Side-chain swaps in a minibinder against DinB

The target is the damage-inducible protein DinB from a Gemmatimonadota bacterium.

Target sequence: MSLSAHLIAQLDAELDASKRVIERIPESMYAWQPHDKSFKALDLATHVANLISWGAMILTTEDLDFASEEMQNWKPPTADTAGEVLQLLEQNGAQVRGILGSMSDEDLETSWTMRMGEQIYSSDPRHFAFARWVLAHQAHHRGQLTVYLRLRDVPVPGIFGPSADETEM

Starting binder sequence: SITLEEAIEEAKEVIREVAEENPDLKELADEAISAAEIFQKDDVFDNREPLQESLRKILKKMRKDGIDSKKINVLSELLMDLVFLQ

The two are predicted to dock like this:
């Protein structure tokens, strides 16, 4: 199995998992946060969807310079509803899947660099950077979001096995 | 590694130095220090964006004026820490 086929299979599983969690968010939760230092629920869901779009950048550039004018002016996208977040997730997923499908193992083994000006934060093969900064990162925040659901008495889907609310995945 | 509080204090020190050396940046520097102090007093989610925006404004002017890249990097790093704060 090529690196791209492997990453597409993982991406598709992650997109499905995140879709199932995000679609549970009722309108009453959008502005709710468990602590005043925490994301509000809709903002956290938007962050999950937006992290998928970082995949396009990792896969199509050689580096990300946080000191660049582009990054210094960058703001997270916003959404007004869970439905809009799901559209963002789907759109970002389709874009990234398309890019992955065009990439060779050599493309994915090429180093991708995270830096602040001349200061290198990391330099890793694209496949590793994608798995870490896209797949694992959005899953981390999806995990946070399932706790938000539980705290608001919203049924939690079964993702890596049954949940207390759902025995079928 | 340093705490977010230590990073904000470092940025404030750089901002004061920049304002002292570059009088045309004084108003943007005062705005950024004020937003930083508000956030230090009450570091809730909603107070992040005003500090982020004040940093964007002064950074844009600092880049245009050719301010030393080390000073730009201190503020740029804090801005990105705040944008990606968990």
């Amino acid at each position: 199995m090529s690196l791209s086929a492997h990453l597409i299979a993982q991406l598709d599983a992650e997109l499905d998992a995140s879709k199932r969690v995000i679609e549970r968010i009722p309108e009453s939760m959008y502005a709710w946060q468990p602590h005043d230092k925490s994301f509000k629920a809709l903002d956290l869901a938007t962050h999950v969807a937006n992290l998928i779009s970082w995949g396009a950048m990792i896969l199509t550039t050689e580096d990300l310079d946080f000191a660049s004018e582009e990054m210094q002016n960058w703001k997270p996208p916003t959404a007004d509803t869970a439905g809009e977040v799901l559209q963002l997730l789907e759109q970002n997923g389709a874009q990234v899947r398309g890019i992955l499908g065009s990439m060779s193992d050599e493309d994915l083994e090429t180093s991708w660099t995270m830096r602040m000006g001349e200061q290198i934060y990391s330099s890793d093969p694209r496949h590793f950077a994608f798995a870490r900064w896209v797949l694992a990162h959005q899953a981390h925040h999806r995990g946070q979001l399932t706790v938000y659901l539980r705290l608001r008495d919203v049924p939690v889907p079964g993702i890596f096995g049954p949940s207390a609310d759902e025995t079928e995945m | 590694s340093i705490t977010l509080e230590e990073a904000i204090e470092e940025a404030k020190e750089v901002i004061r130095e920049v304002a002292e050396e570059n009088p045309d940046l004084k108003e943007l520097a005062d705005e950024a220090i004020s937003a930083a102090e508000i956030f230090q007093k009450d570091d809730v989610f909603d107070n992040r964006e005003p500090l982020q925006e004040s940093l964007r404004k002064i950074l844009k002017k600092m880049r245009k004026d050719g301010i030393d890249s080390k000073k730009i990097n201190v503020l740029s790093e804090l801005l990105m820490d705040l944008v990606f704060l968990q």

Every structure and outcome described here is a computed prediction, and none comes from an experiment.

The starting binder is the first baseline, and the first variant applies D46S and R56E to it. Binder D46 forms a salt bridge with target K40, while binder R56 hydrogen-bonds to the target backbone at Q72 and W74 and lies against the like-charged K75. The model estimates that the pair greatly diminishes binding, and it is dropped. The variant cannot be placed reliably on the target. Serine lacks the charge for the bridge and glutamate cannot donate arginine's hydrogen bonds, so either swap could be responsible.

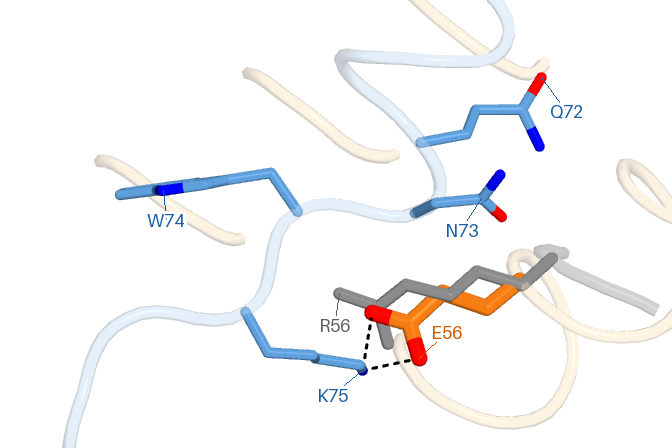
The R56E swap, with the old side chain in gray, the new one in orange, and target Q72, N73, W74 and K75 in blue. These views use one predicted model apiece and draw its polar contacts as dashes; only those that persist from model to model count as bonds in the text.

K12I replaces a lysine in the binder's first helix that has no lasting contact with the target. The swap is predicted to be about binding-neutral, and the baseline stands. Isoleucine makes no lasting contact either, which probably explains the indifference.

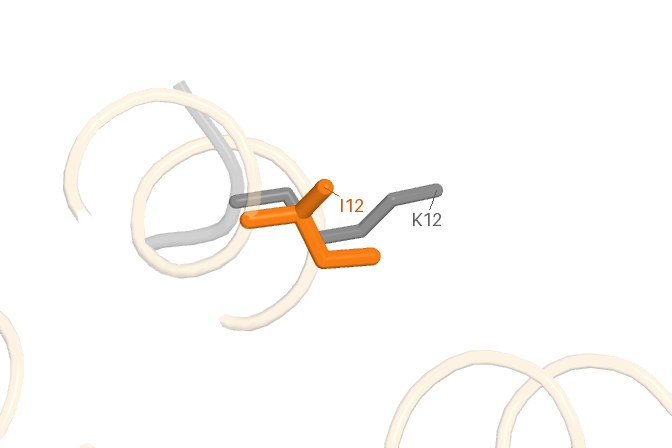
The K12I swap, with no target residue near enough to draw.

S76N and E77G alter the binder's fourth helix, where S76 hydrogen-bonds to target Q72 and E77 rests on target M116. With both swaps, the target is expected to find the binder a looser partner, so neither is kept. N76 bonds to the backbone of target F66 and binder L59 meets target Q72, but G77 only grazes target M116, and binder M80 loses that contact. Thinner packing around M116 may be the cost, though the two swaps are not separated.

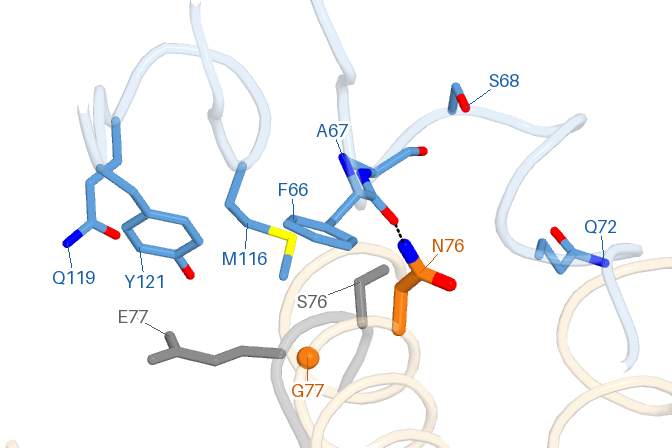
S76N and E77G, with target residues including F66, A67, Q72 and M116.

F45Y adds a hydroxyl to a ring in the binder's third helix. F45 shares a backbone hydrogen bond with target D36 and lies against target S38, F39 and D43. The model estimates that the swap boosts binding, and it enters the baseline. Y45 keeps those contacts, reaches target K40 and hydrogen-bonds to target D43. Elsewhere, binder V83 meets target P76 and binder Q86 bonds to target Q144. The likely advantage is a donor for the target's carboxylate, added without sacrificing ring packing.

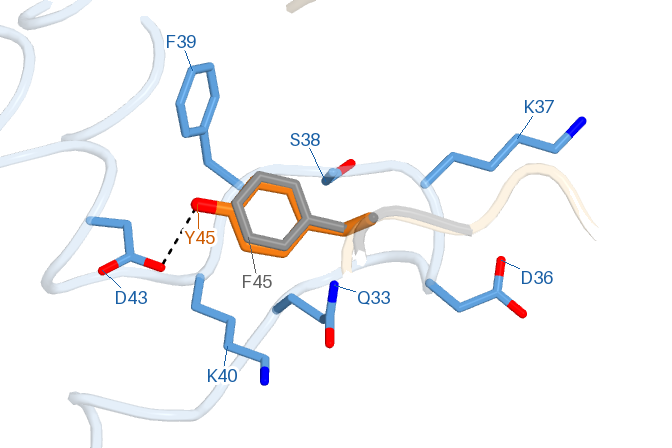
F45Y, with target residues including D36, S38, F39, K40 and D43.

V83L lengthens a side chain in the binder's fourth helix that touches target W74 and P76. It is a predicted gain for binding and is carried forward. L83 touches the same two residues, and binder R63 gains a hydrogen bond to target Q72. Leucine may fit this nonpolar patch more fully, and it generally suits a helix better than valine does.

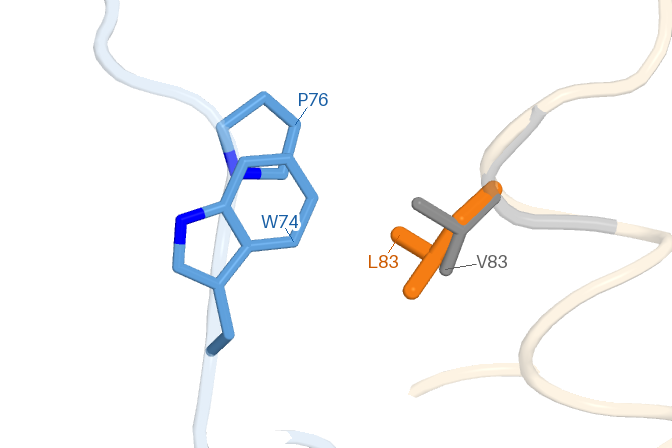
V83L beside target W74 and P76.

D43Q neutralizes a binder loop residue that lies against target K37 and forms a salt bridge with it. The target is expected to find this variant an essentially unchanged partner, so aspartate stays. Q43 only brushes K37, which suggests that this bridge contributes little on balance.

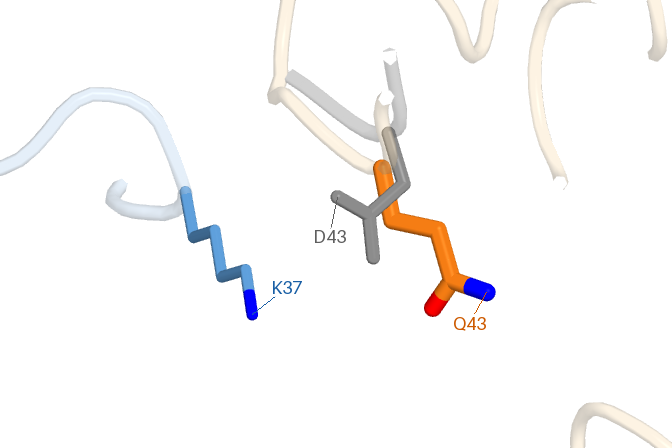
Binder swap D43Q beside target K37.

F84Y adds a hydroxyl to the ring in the binder's fourth helix that sits against target W54 and W74. The model estimates that it diminishes binding, and phenylalanine is retained. Y84 contacts target H47 and W54 but leaves W74, and binder R56 loses its bond to the backbone of target Q72. Unlike the hydroxyl at binder position 45, this one finds no hydrogen-bond partner, and it may displace the ring.

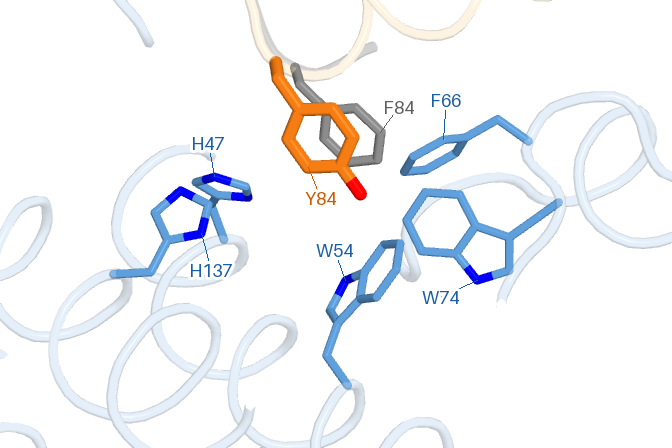
F84Y among target H47, W54, F66, W74 and H137.

L85S changes a residue in the binder's tail that only grazes target F39. The swap is a computed loss for binding and is set aside. Serine has no lasting target contact, and binder R48 loses its hydrogen bond to the backbone of target K37. Leucine may help position nearby binder residues despite touching little of the target itself.

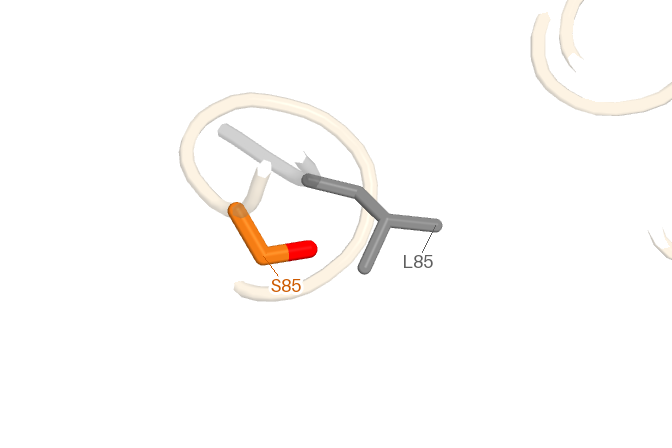
The L85S swap, with no target residue near enough to draw.

E77F puts an aromatic ring where the binder's glutamate rests on target M116. The target is expected to find this variant a looser partner, and the baseline holds. F77 still lies on M116, and binder M80 now joins it there. These contacts do not explain the loss.

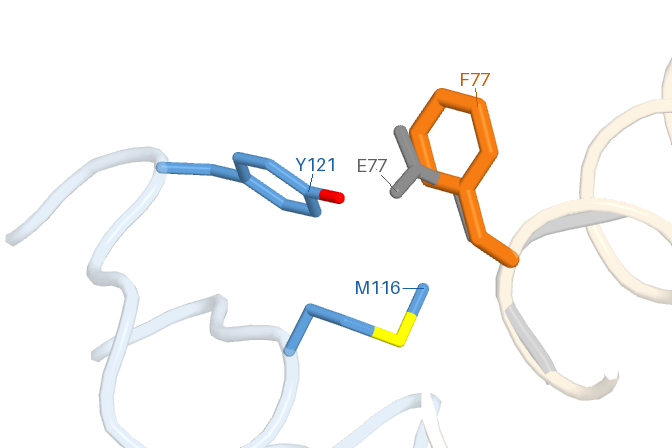
E77F beside target M116 and Y121.

E77L and L83V replace the same glutamate and restore valine where binder L83 meets target W74 and P76. The model estimates that together they diminish binding, so both are discarded. L77 keeps contact with target M116, while V83 holds W74 but loses P76. Undoing the earlier leucine gain is a plausible cause, although position 77 may contribute too.

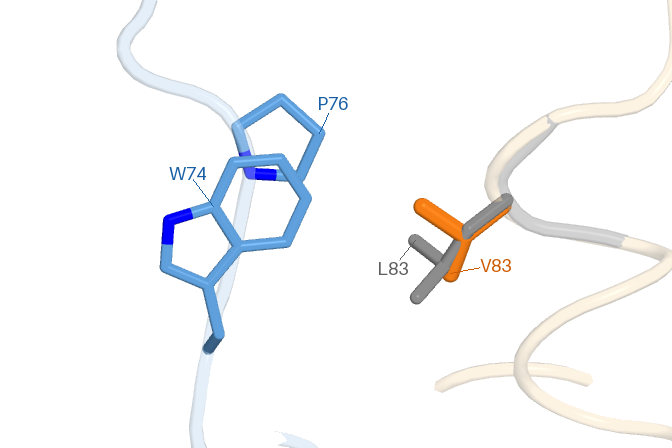
L83V beside target W74 and P76.

V44R and Q86D change two binder loop positions. V44 touches target D36, while Q86 hydrogen-bonds to target H140 and Q144 and leans on H141. The pair is a predicted gain for binding and joins the baseline. R44 keeps the contact with D36 and adds a salt bridge to it, whereas D86 retains only the bond to H140. The new charge pair is an attractive explanation, but neither swap is tested alone.

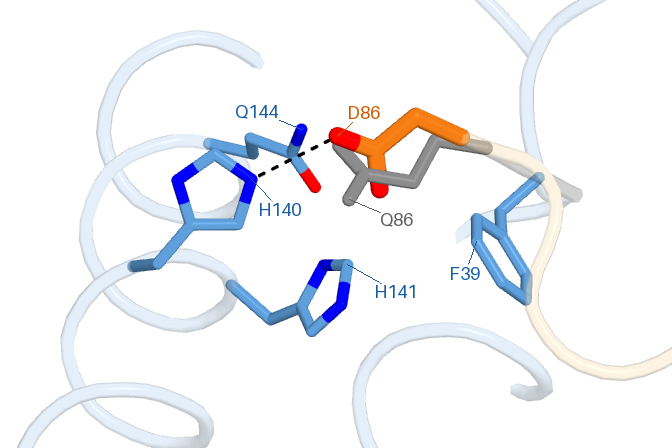
Q86D with target F39, H140, H141 and Q144.

L59M alters a side chain in the binder's third helix that lies against target Q72. The target is expected to find the binder much the same partner, and leucine stays. M59 still meets Q72. Binder S76 trades target A67 for Q72 and a bond to the F66 backbone, while binder R56 and R63 lose their bonds to the target backbone at Q72 and A67, respectively. These changes may roughly cancel.

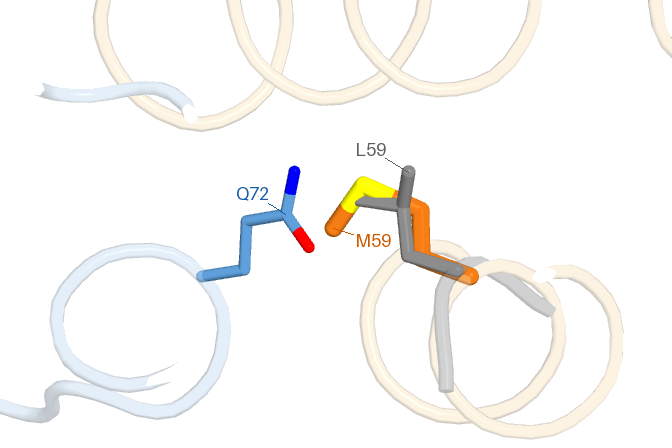
L59M beside target Q72.

E53Q and L85P replace a glutamate in the binder's third helix that forms a salt bridge with target K75, and the tail leucine that skims target F39. The model estimates that the pair sharply diminishes binding, and it is rejected. Q53 hardly reaches K75, while P85 settles on F39. Binder R63 gains a bond to the backbone of target S68, but binder R48 and D86 lose theirs to target K37 and H140. The missing bridge, a tail constrained by proline, or both could account for the drop.

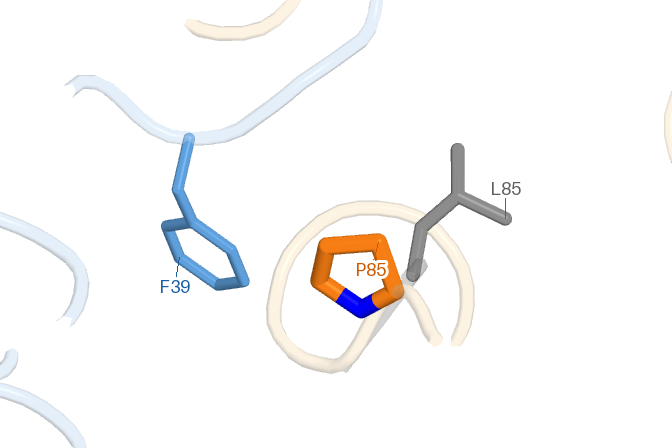
L85P beside target F39.

D43Q is tried again on the newer baseline, where binder D43 still pairs with target K37. It is computed to be roughly binding-neutral and is not adopted. Q43 makes only glancing contact with K37. Binder R63 gains contact with target Q72 and a bond to the S68 backbone, and binder L83 loses target P76. Once more the bridge appears dispensable.

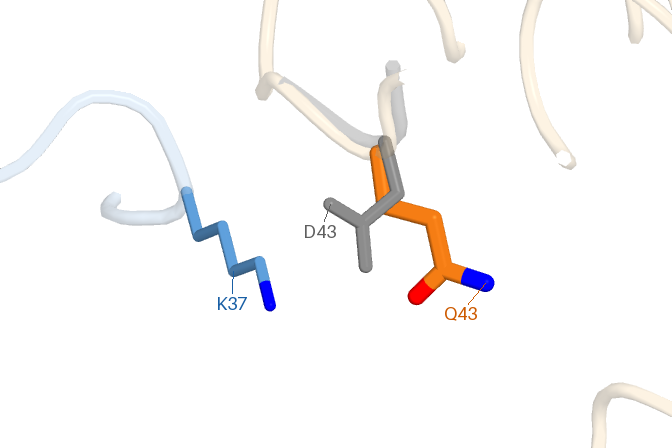
Binder swap D43Q with target K37.

I33L changes a residue in the binder's second helix with no lasting target contact, and N73I changes one in its fourth helix that rests on target M116. The target is expected to find this variant a largely unchanged partner, so the baseline remains. L33 stays out of contact, and I73 merely brushes target A67, M116 and G117. Binder R63 meets target Q72 and binder D86 bonds to target Q144, perhaps offsetting the lighter contact at position 73.

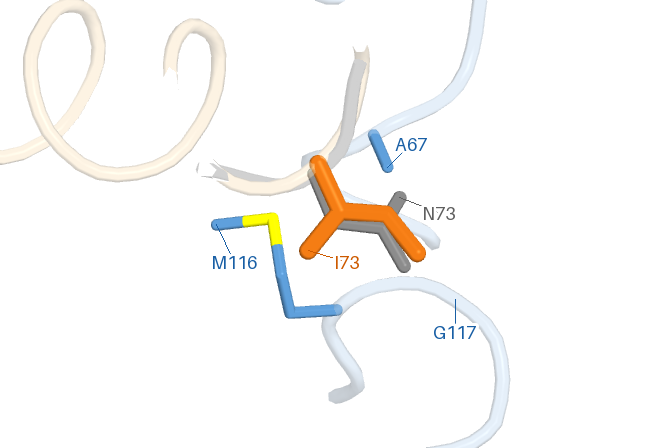
Binder swap N73I with target A67, M116 and G117.

S69K adds a charge in the binder's fourth helix, at a serine with no persistent target contact. The model estimates that binding is about unchanged, and the swap is left out. Lysine also finds no steady partner, the likely reason it matters so little.

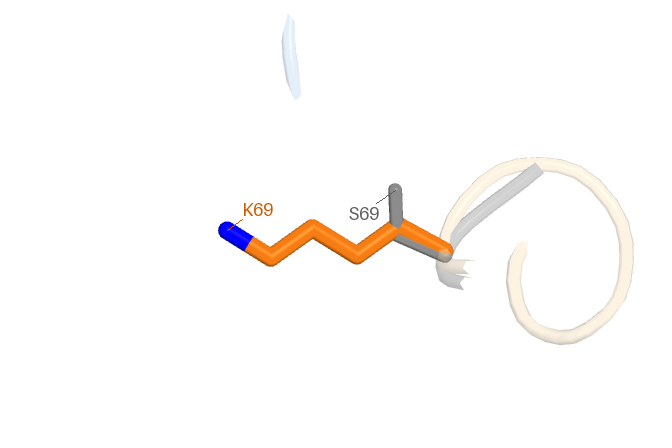
The S69K swap, with no target residue near enough to draw.

D86F replaces the binder's terminal aspartate, which hydrogen-bonds to target H140. It is a predicted loss for binding, and aspartate is kept. F86 lies against target F39 instead, and binder R48 loses its bond to the backbone of target K37. The aromatic contact apparently fails to repay the lost hydrogen bonds.

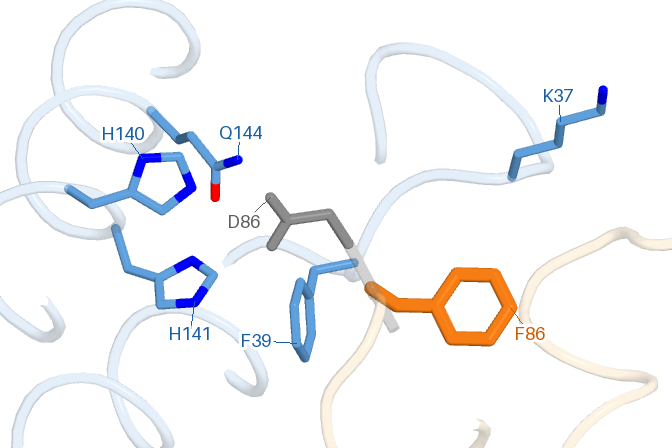
D86F with target K37, F39, H140, H141 and Q144.

L79K introduces a charge where the binder's fourth helix lies against target Q72. The target is expected to find the binder about as tight a partner as before, and leucine remains. K79 only skims target M71, Q72 and W74. Binder R56 loses its bonds to the target backbone, binder M80 shifts from target M71 to M116 and Y121, and binder D42 nears the like-charged target D36. The contacts do not readily explain why this is tolerated.

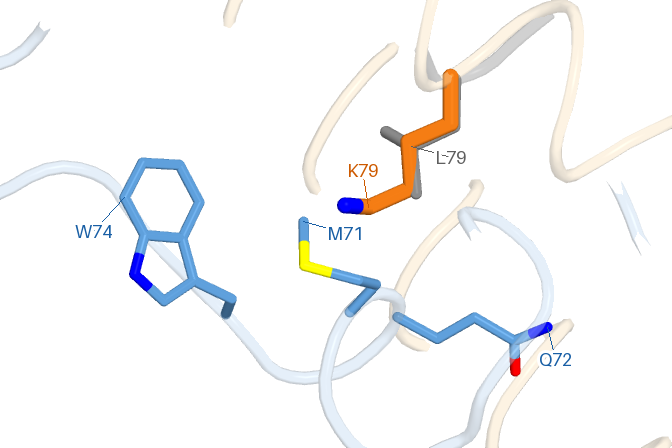
L79K with target M71, Q72 and W74.

The best design carries V44R, F45Y, V83L and Q86D. It is predicted to bind far better than the starting binder, and its interface is modelled with confidence.

Final binder sequence: SITLEEAIEEAKEVIREVAEENPDLKELADEAISAAEIFQKDDRYDNREPLQESLRKILKKMRKDGIDSKKINVLSELLMDLLFLD

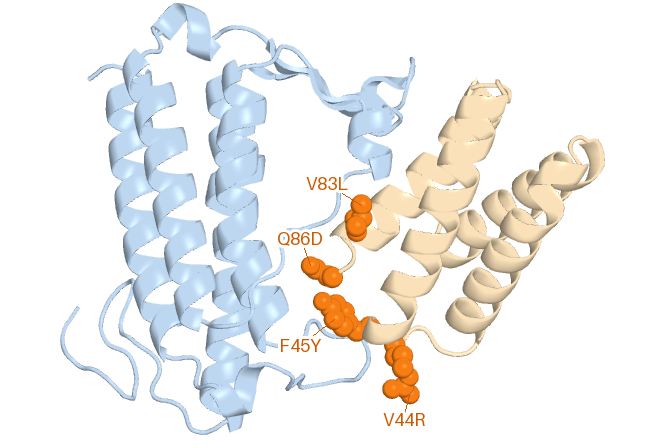
The final complex, with the target in pale blue, the binder in pale orange, and the side chains that differ from the start as orange spheres.

The predictions favor a binder that engages two regions of DinB. Along the target stretch from D36 to D43, they favor tyrosine at binder position 45, which combines ring packing with a hydrogen bond. Arginine at 44, facing target D36, is favored jointly with aspartate at 86, facing target H140. At the target's nonpolar patch of W54, W74 and P76, they favor leucine over valine at binder position 83 and phenylalanine over tyrosine at 84.

They also favor keeping binder D46 and E53 opposite target K40 and K75, and binder R56 near the target backbone, although that evidence comes from paired swaps. The changes to avoid are a large hydrophobic residue in place of binder E77, serine in place of L85, and phenylalanine at 86. Every variant that loses the bond from binder R48 to target K37 has weaker predicted binding, though cause is not established. Binder positions 12, 33, 43, 59, 69, 73 and 79 tolerate the swaps tried, with no predicted gain.